Engineer: The target is an AraC effector-binding domain-containing protein: MGYVIEMIETEEQPTLIMKAITPVGDLPKILGKAFGDIIGYIMELGEQPIGPAFVGYFNMDMEKLEVEIGFPVSKELPGKGEILAGHIPAGKQVTCMYKGPYMEMPPAYEAITDWMKENGHTPKGVVYEFYYNSPEEVPESELLTKIVFLVA

The starting binder is a nanobody: QVQLQESGGGLVMTGGSLRLSCAVSGRISSTYVVAWFRQAPGKEREFVSGMSWSSGSSYSADSVKDRFTISRDKTKNTVYLQMNSLKPEDTAVYYCAAAESVLPPLAIYDGTYDYWGQGTQVTVSS

Co-folded model of the target and the binder:
Amino acid sequence: MGYVIEMIETEEQPTLIMKAITPVGDLPKILGKAFGDIIGYIMELGEQPIGPAFVGYFNMDMEKLEVEIGFPVSKELPGKGEILAGHIPAGKQVTCMYKGPYMEMPPAYEAITDWMKENGHTPKGVVYEFYYNSPEEVPESELLTKIVFLVA
Amino acid sequence: QVQLQESGGGLVMTGGSLRLSCAVSGRISSTYVVAWFRQAPGKEREFVSGMSWSSGSSYSADSVKDRFTISRDKTKNTVYLQMNSLKPEDTAVYYCAAAESVLPPLAIYDGTYDYWGQGTQVTVSS
Repeated sequence: MGYVIEMIETEEQPTLIMKAITPVGDLPKILGKAFGDIIGYIMELGEQPIGPAFVGYFNMDMEKLEVEIGFPVSKELPGKGEILAGHIPAGKQVTCMYKGPYMEMPPAYEAITDWMKENGHTPKGVVYEFYYNSPEEVPESELLTKIVFLVA
Repeated sequence: QVQLQESGGGLVMTGGSLRLSCAVSGRISSTYVVAWFRQAPGKEREFVSGMSWSSGSSYSADSVKDRFTISRDKTKNTVYLQMNSLKPEDTAVYYCAAAESVLPPLAIYDGTYDYWGQGTQVTVSS
């Protein structure tokens, strides 16, 4: 039942992304389209993502949720239309690699929050989730999701 | 698209039990999440318990996790909330809600859910 939580310092990570401001109820449709469009564009460029699909949450206003949706890439690549060159900033992160069903993730978020308080880390208000596989590929017990809090 | 209908509410004494049912009609796929929310008079609607339709994996709010159990019967297309050791503060209208897919940090927010039942009243008397 323990979660592996750690603080790391990272270099800036180039990405290709789409940005959205949306009511939370619309987010699943937006994600599906965005992931498909971005991966298709990466392939058109003759490139490959170097890591998993991700969502970055920049607020928690469920009527106007601000997100970045994308893939990490090995170098800065040009945008096209709604697909933008972006980055995950360099700096301190508190991370947890979660294995299991999405429905059972709330305790992991609670554990990370408690861990940050106990270890003196101040969250910046930005959280990323990296999806290493999907429910279409594996049973829910085998889902791998990395949770990343940007911290000061 | 799904439609949801709650039943099983009523009046019960403190310490008693009730089982709520949520009949699901329409097409429900393996990615669906079904949850129970409740709203007491004058309060915000709050998350009670939720589950993955396919696996039965579940999460319940701390205030009820030792007393309430969510389950489902796929053959009857029905989700249940077994409520034990009921208290007056459990008095509320209980709503069944569903979404086709739910991102991990968002499962406890009512705005995440696209489909809602009409609600069923639970009243716990002392």

Where do they meet?

Analyst: With each chain numbered sequentially, the binder's CDR3 lies across a largely hydrophobic patch that includes target V24, L27, L31, Y57, M62 and Y131. CDR2 covers target M103, P106 and P107 and hydrogen-bonds to target E110 and E140. Every structure and binding outcome here is a prediction, not a measurement.

Engineer: Each trial modifies the baseline, the best design so far. The first is A107T, in CDR3, where alanine rests against target M103. How does it fare?

Analyst: Predicted affinity rises, and T107 enters the baseline. It keeps the same partner, so the contacts don't explain the gain, though threonine may fill the space a little better.

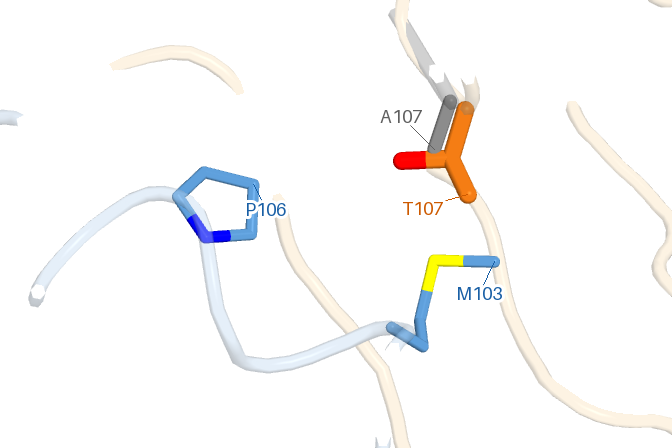
A107T beside target M103 and P106, with the old side chain gray, the new one orange and target residues blue. The close-ups each come from a single predicted structure, whose polar contacts are dashed; a bond that most other predictions lack is treated as absent in the text.

Engineer: What about G111Y? This CDR3 glycine only grazes target V24 and G25.

Analyst: It comes out far behind in the prediction, so glycine stays. The variant has no reliable placement on the target. A rigid ring may be hard to fit here.

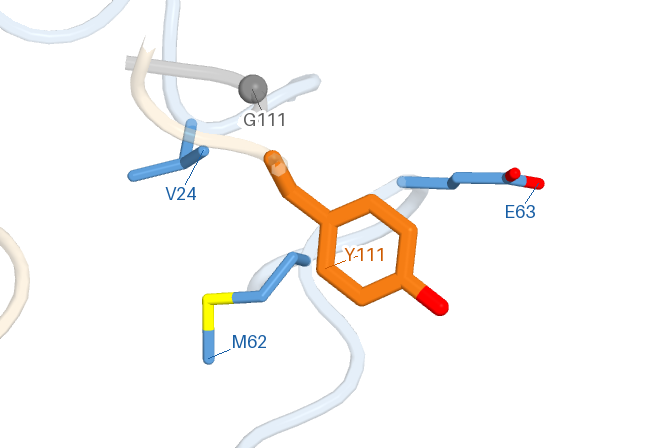
G111Y with target V24, M62 and E63.

Engineer: Next is S52R/T107S/Y113F. Binder S52, in CDR2, hydrogen-bonds to target E140, while T107 leans on target M103 and Y113 brushes it.

Analyst: The calculation strongly disfavors the set and cannot settle on a binding pose. Arginine might suit a glutamate in charge yet be too long for a serine's place, but any of the three could be responsible.

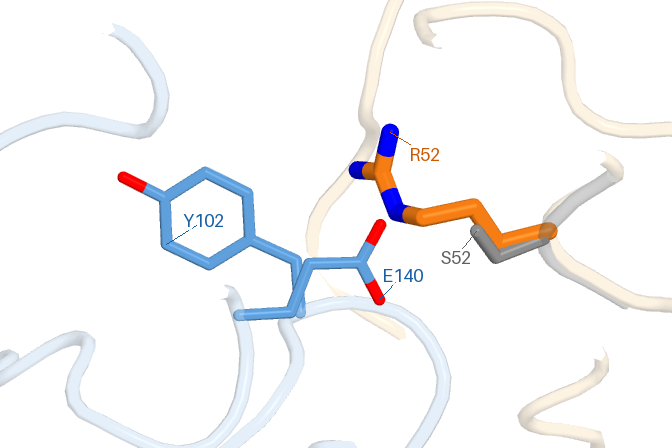
S52R with target Y102 and E140, the variant overlaid on the earlier design's pose.

Engineer: And G111V, a smaller replacement for that glycine near target V24 and G25?

Analyst: Predicted affinity falls sharply, again without a trustworthy pose. Valine branches right beside the backbone, which may crowd this spot or strain the loop.

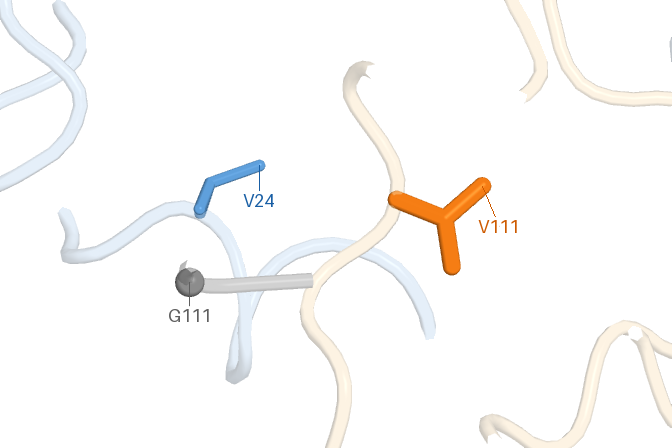
G111V near target V24, the variant overlaid on the earlier design's pose.

Engineer: Then T31R/L106F. Binder T31, in CDR1, has no stable partner, and L106, in CDR3, touches target V24, Y57 and M62.

Analyst: This is expected to be a stronger binder, and both replacements carry forward. R31 forms a salt bridge with target E136. F106 keeps leucine's partners and adds target L27, M60 and L65, although binder Y109 loses target M60. The ring plausibly fills the hydrophobic patch better, but the two effects can't be separated.

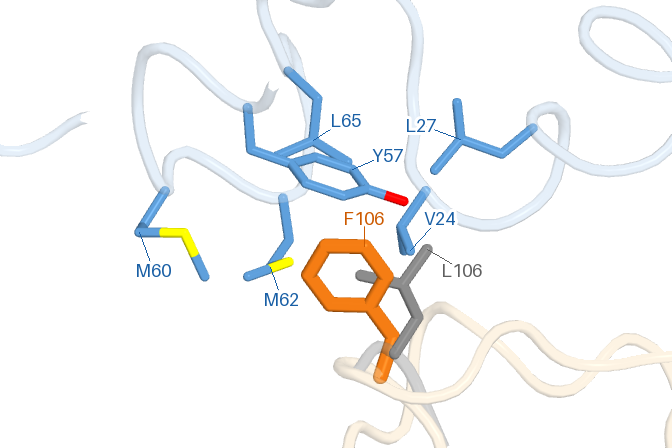
L106F among target V24, L27, Y57, M60, M62 and L65.

Engineer: How about R31S/M51F/I108D? Binder R31 has that salt bridge, M51 in CDR2 skims target M103, and I108 in CDR3 skims target P106.

Analyst: The combination comes out well behind in the prediction and is dropped. S31 loses the bridge, F51 and D108 remain marginal, and binder L103 picks up target P28. The lost bridge could matter, as could a charge beside proline or extra bulk at 51.

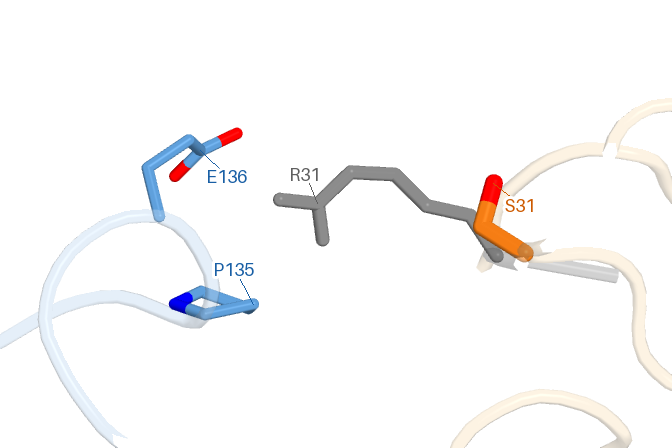
R31S with target P135 and E136.

Engineer: What does T107M do to the threonine lying against target M103?

Analyst: Predicted affinity drops steeply, and no dependable complex emerges. Since alanine and threonine both fit, methionine is probably too long. T107 remains.

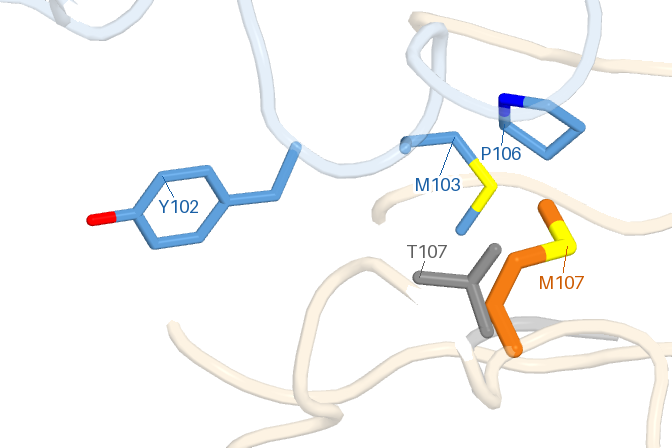
T107M with target Y102, M103 and P106.

Engineer: Now S58I/F106V. Binder S58, in CDR2, lightly touches target M103 and E104, and F106 fills the patch around target V24, Y57 and M62.

Analyst: The pair is heavily disfavored by the calculation, with the pose left uncertain. Valine likely can't reach what phenylalanine or leucine does, though I58 may share the blame.

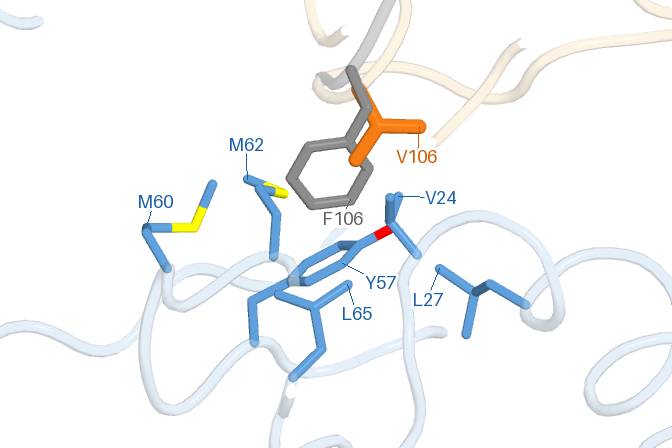
F106V among target V24, L27, Y57, M60, M62 and L65.

Engineer: And P105R? This CDR3 proline sits against target Y57 and E129.

Analyst: It comes out ahead in the prediction and joins the baseline. R105 lies along target Y57, M60, Y109 and V127, with a backbone hydrogen bond to target E129, while binder F106 loses target L27. The gain may come from arginine's reach and from a backbone NH, which proline lacks. No salt bridge appears.

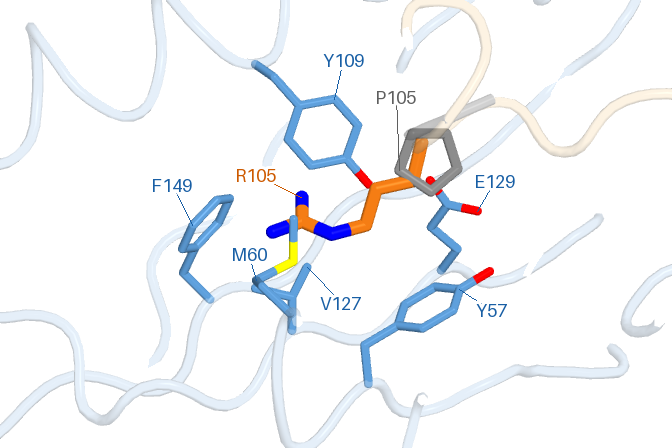
P105R with target Y57, M60, Y109, V127, E129 and F149.

Engineer: What about G50P, at a CDR2 glycine just within reach of target M103?

Analyst: The variant is expected to be a much weaker binder and has no convincing placement. Proline restricts the backbone and may distort the strand supporting CDR2, so G50 stays.

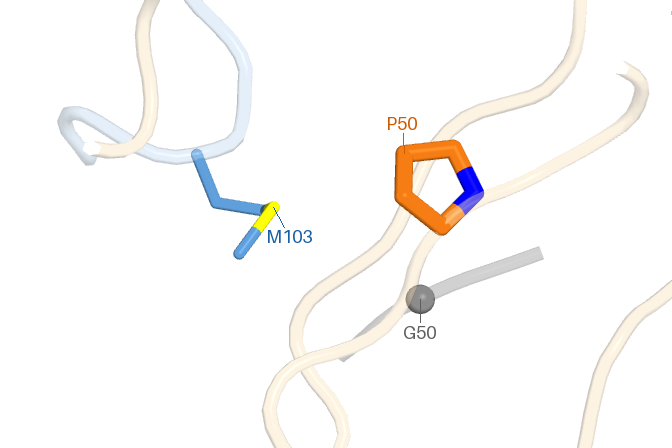
G50P near target M103.

Engineer: Next is S101D/I108T/G111Q, all in CDR3. The old residues make only glancing contact: S101 with target P28, I108 with target P106, and G111 with target V24 and G25.

Analyst: The calculation favors this set, which becomes the baseline. D101 and T108 stay peripheral, while Q111 reaches target M62. Binder F47 gains target M103, and binder S54 hydrogen-bonds to target E140. Meanwhile binder R31 loses its salt bridge, V33 leaves target M103, and R105 leaves target V127. Flexible glutamine may fit where tyrosine and valine don't, but its companions could be what makes that possible.

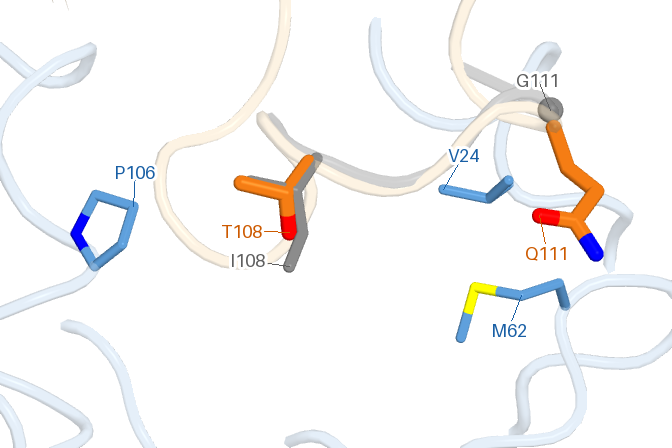
G111Q and I108T with target V24, M62 and P106.

Engineer: How does P104L fare? This CDR3 proline nestles among target Y102, M105, E129 and Y131.

Analyst: Predicted affinity falls a long way, so proline stays. Leucine retains only target Y102, and neighboring binder R105 loses target Y57 and M60, though it gains a hydrogen bond to target Y109. The compact ring probably both fits the site and shapes the loop.

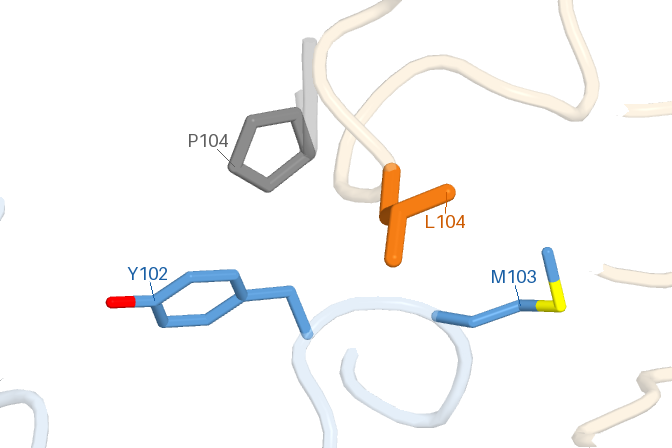
P104L with target Y102 and M103, the old binder overlaid on the new pose.

Engineer: Then S58T/L103F/T107V. Binder S58 grazes target M103 and E104, binder L103 meets target L27 and L31, and T107 rests on target M103.

Analyst: It lands far behind in the prediction and is not kept. T58 remains marginal, F103 adds target P28, and V107 adds target P106. However, binder P104 loses target E129, and binder F47 loses target M103. Extra bulk may shift the loop, but the contacts identify no clear cause.

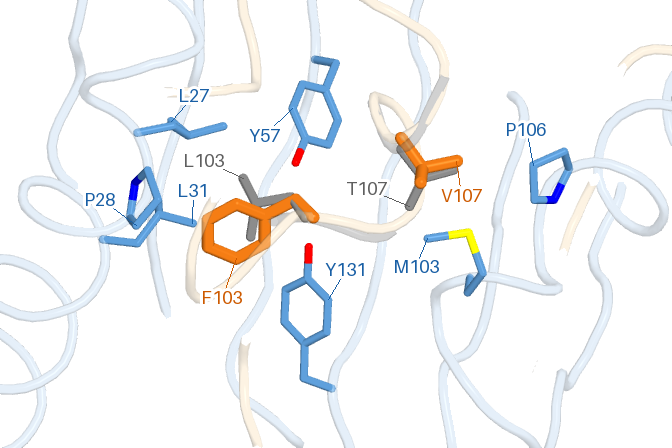
L103F and T107V with target L27, P28, L31, Y57, M103, P106 and Y131.

Engineer: What about P104V, closer in size to that proline among target Y102, M105, E129 and Y131?

Analyst: The calculation disfavors it by a wide margin. Valine keeps target Y102 and M105 but, like leucine, loses E129 and Y131. Binder R105 trades its backbone hydrogen bond for a salt bridge to target E129, and binder R31 regains target E136. Those bridges apparently can't make up for proline's shape.

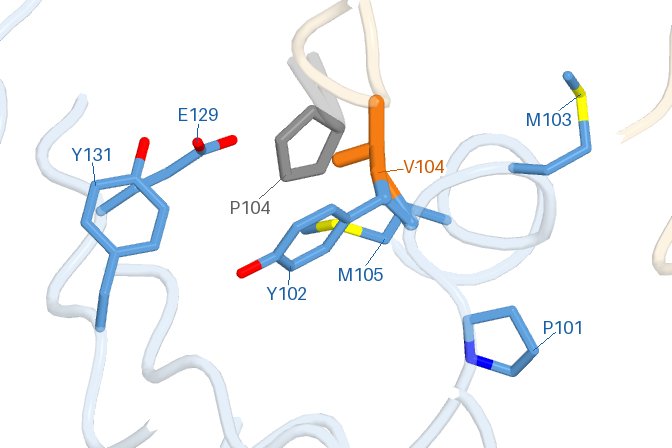
P104V with target P101, Y102, M103, M105, E129 and Y131.

Engineer: And Y59R? This CDR2 tyrosine covers target M103, P106 and P107 and hydrogen-bonds to target E110.

Analyst: A much weaker binder is expected, so Y59 stays. Arginine keeps those partners and forms a salt bridge with E110, but binder F47, S54 and S57 lose target M103, E140 and E104, respectively. A flat ring probably seats CDR2 against the prolines better than a flexible chain does.

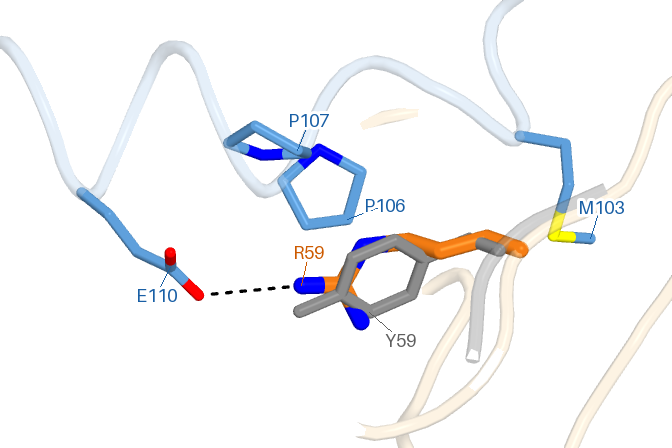
Y59R with target M103, P106, P107 and E110.

Engineer: What happens with S57D? This CDR2 serine touches target P101 and E104 and hydrogen-bonds to target E140.

Analyst: Predicted affinity falls, and the baseline stands. Aspartate keeps the packing but loses the hydrogen bond and puts a negative charge near both glutamates, so repulsion is the likely cause.

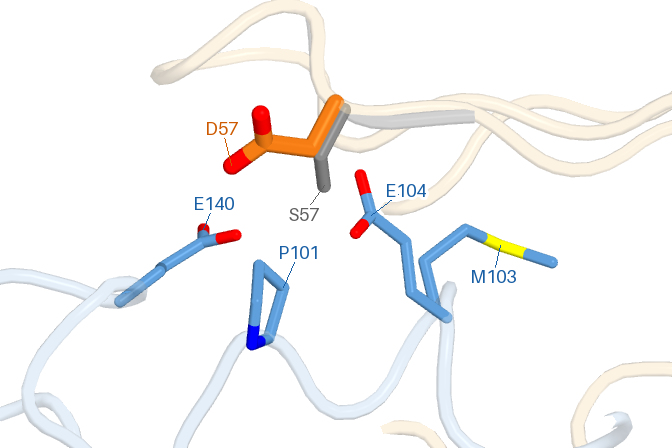
S57D with target P101, M103, E104 and E140.

Engineer: Which design is best overall?

Analyst: The one carrying T31R/S101D/P105R/L106F/A107T/I108T/G111Q: QVQLQESGGGLVMTGGSLRLSCAVSGRISSRYVVAWFRQAPGKEREFVSGMSWSSGSSYSADSVKDRFTISRDKTKNTVYLQMNSLKPEDTAVYYCAAAEDVLPRFTTYDQTYDYWGQGTQVTVSS

It comes out far ahead of the start in the prediction, with a confidently modelled interface.

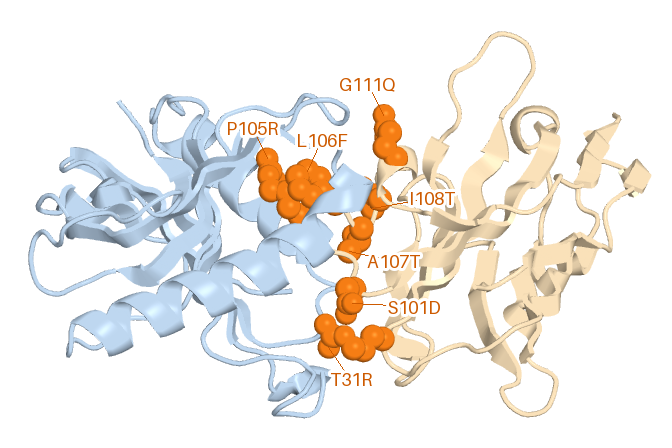
The final complex, with the target pale blue, the binder pale orange and side chains that differ from the start as orange spheres.

Engineer: So what does this target want from a binder?

Analyst: The predictions favor a closely fitted CDR3. That means binder L103 against target L27 and L31, proline at 104 beside target Y102 and Y131, and arginine at 105 along target Y57, its backbone bonding to target E129. They favor a large hydrophobic side chain at binder 106, phenylalanine in the best design, and a short one such as threonine at 107.

In CDR2, they favor tyrosine at 59 over the target's prolines and small, neutral hydrogen-bond donors facing target E140, as with binder S52, S54, S55 and S57.

They disfavor negative charge at binder 57, proline at 50, methionine at 107, and tyrosine or valine at 111, where glutamine succeeds as part of a set. They also argue against giving up a well-fitted ring to gain a salt bridge.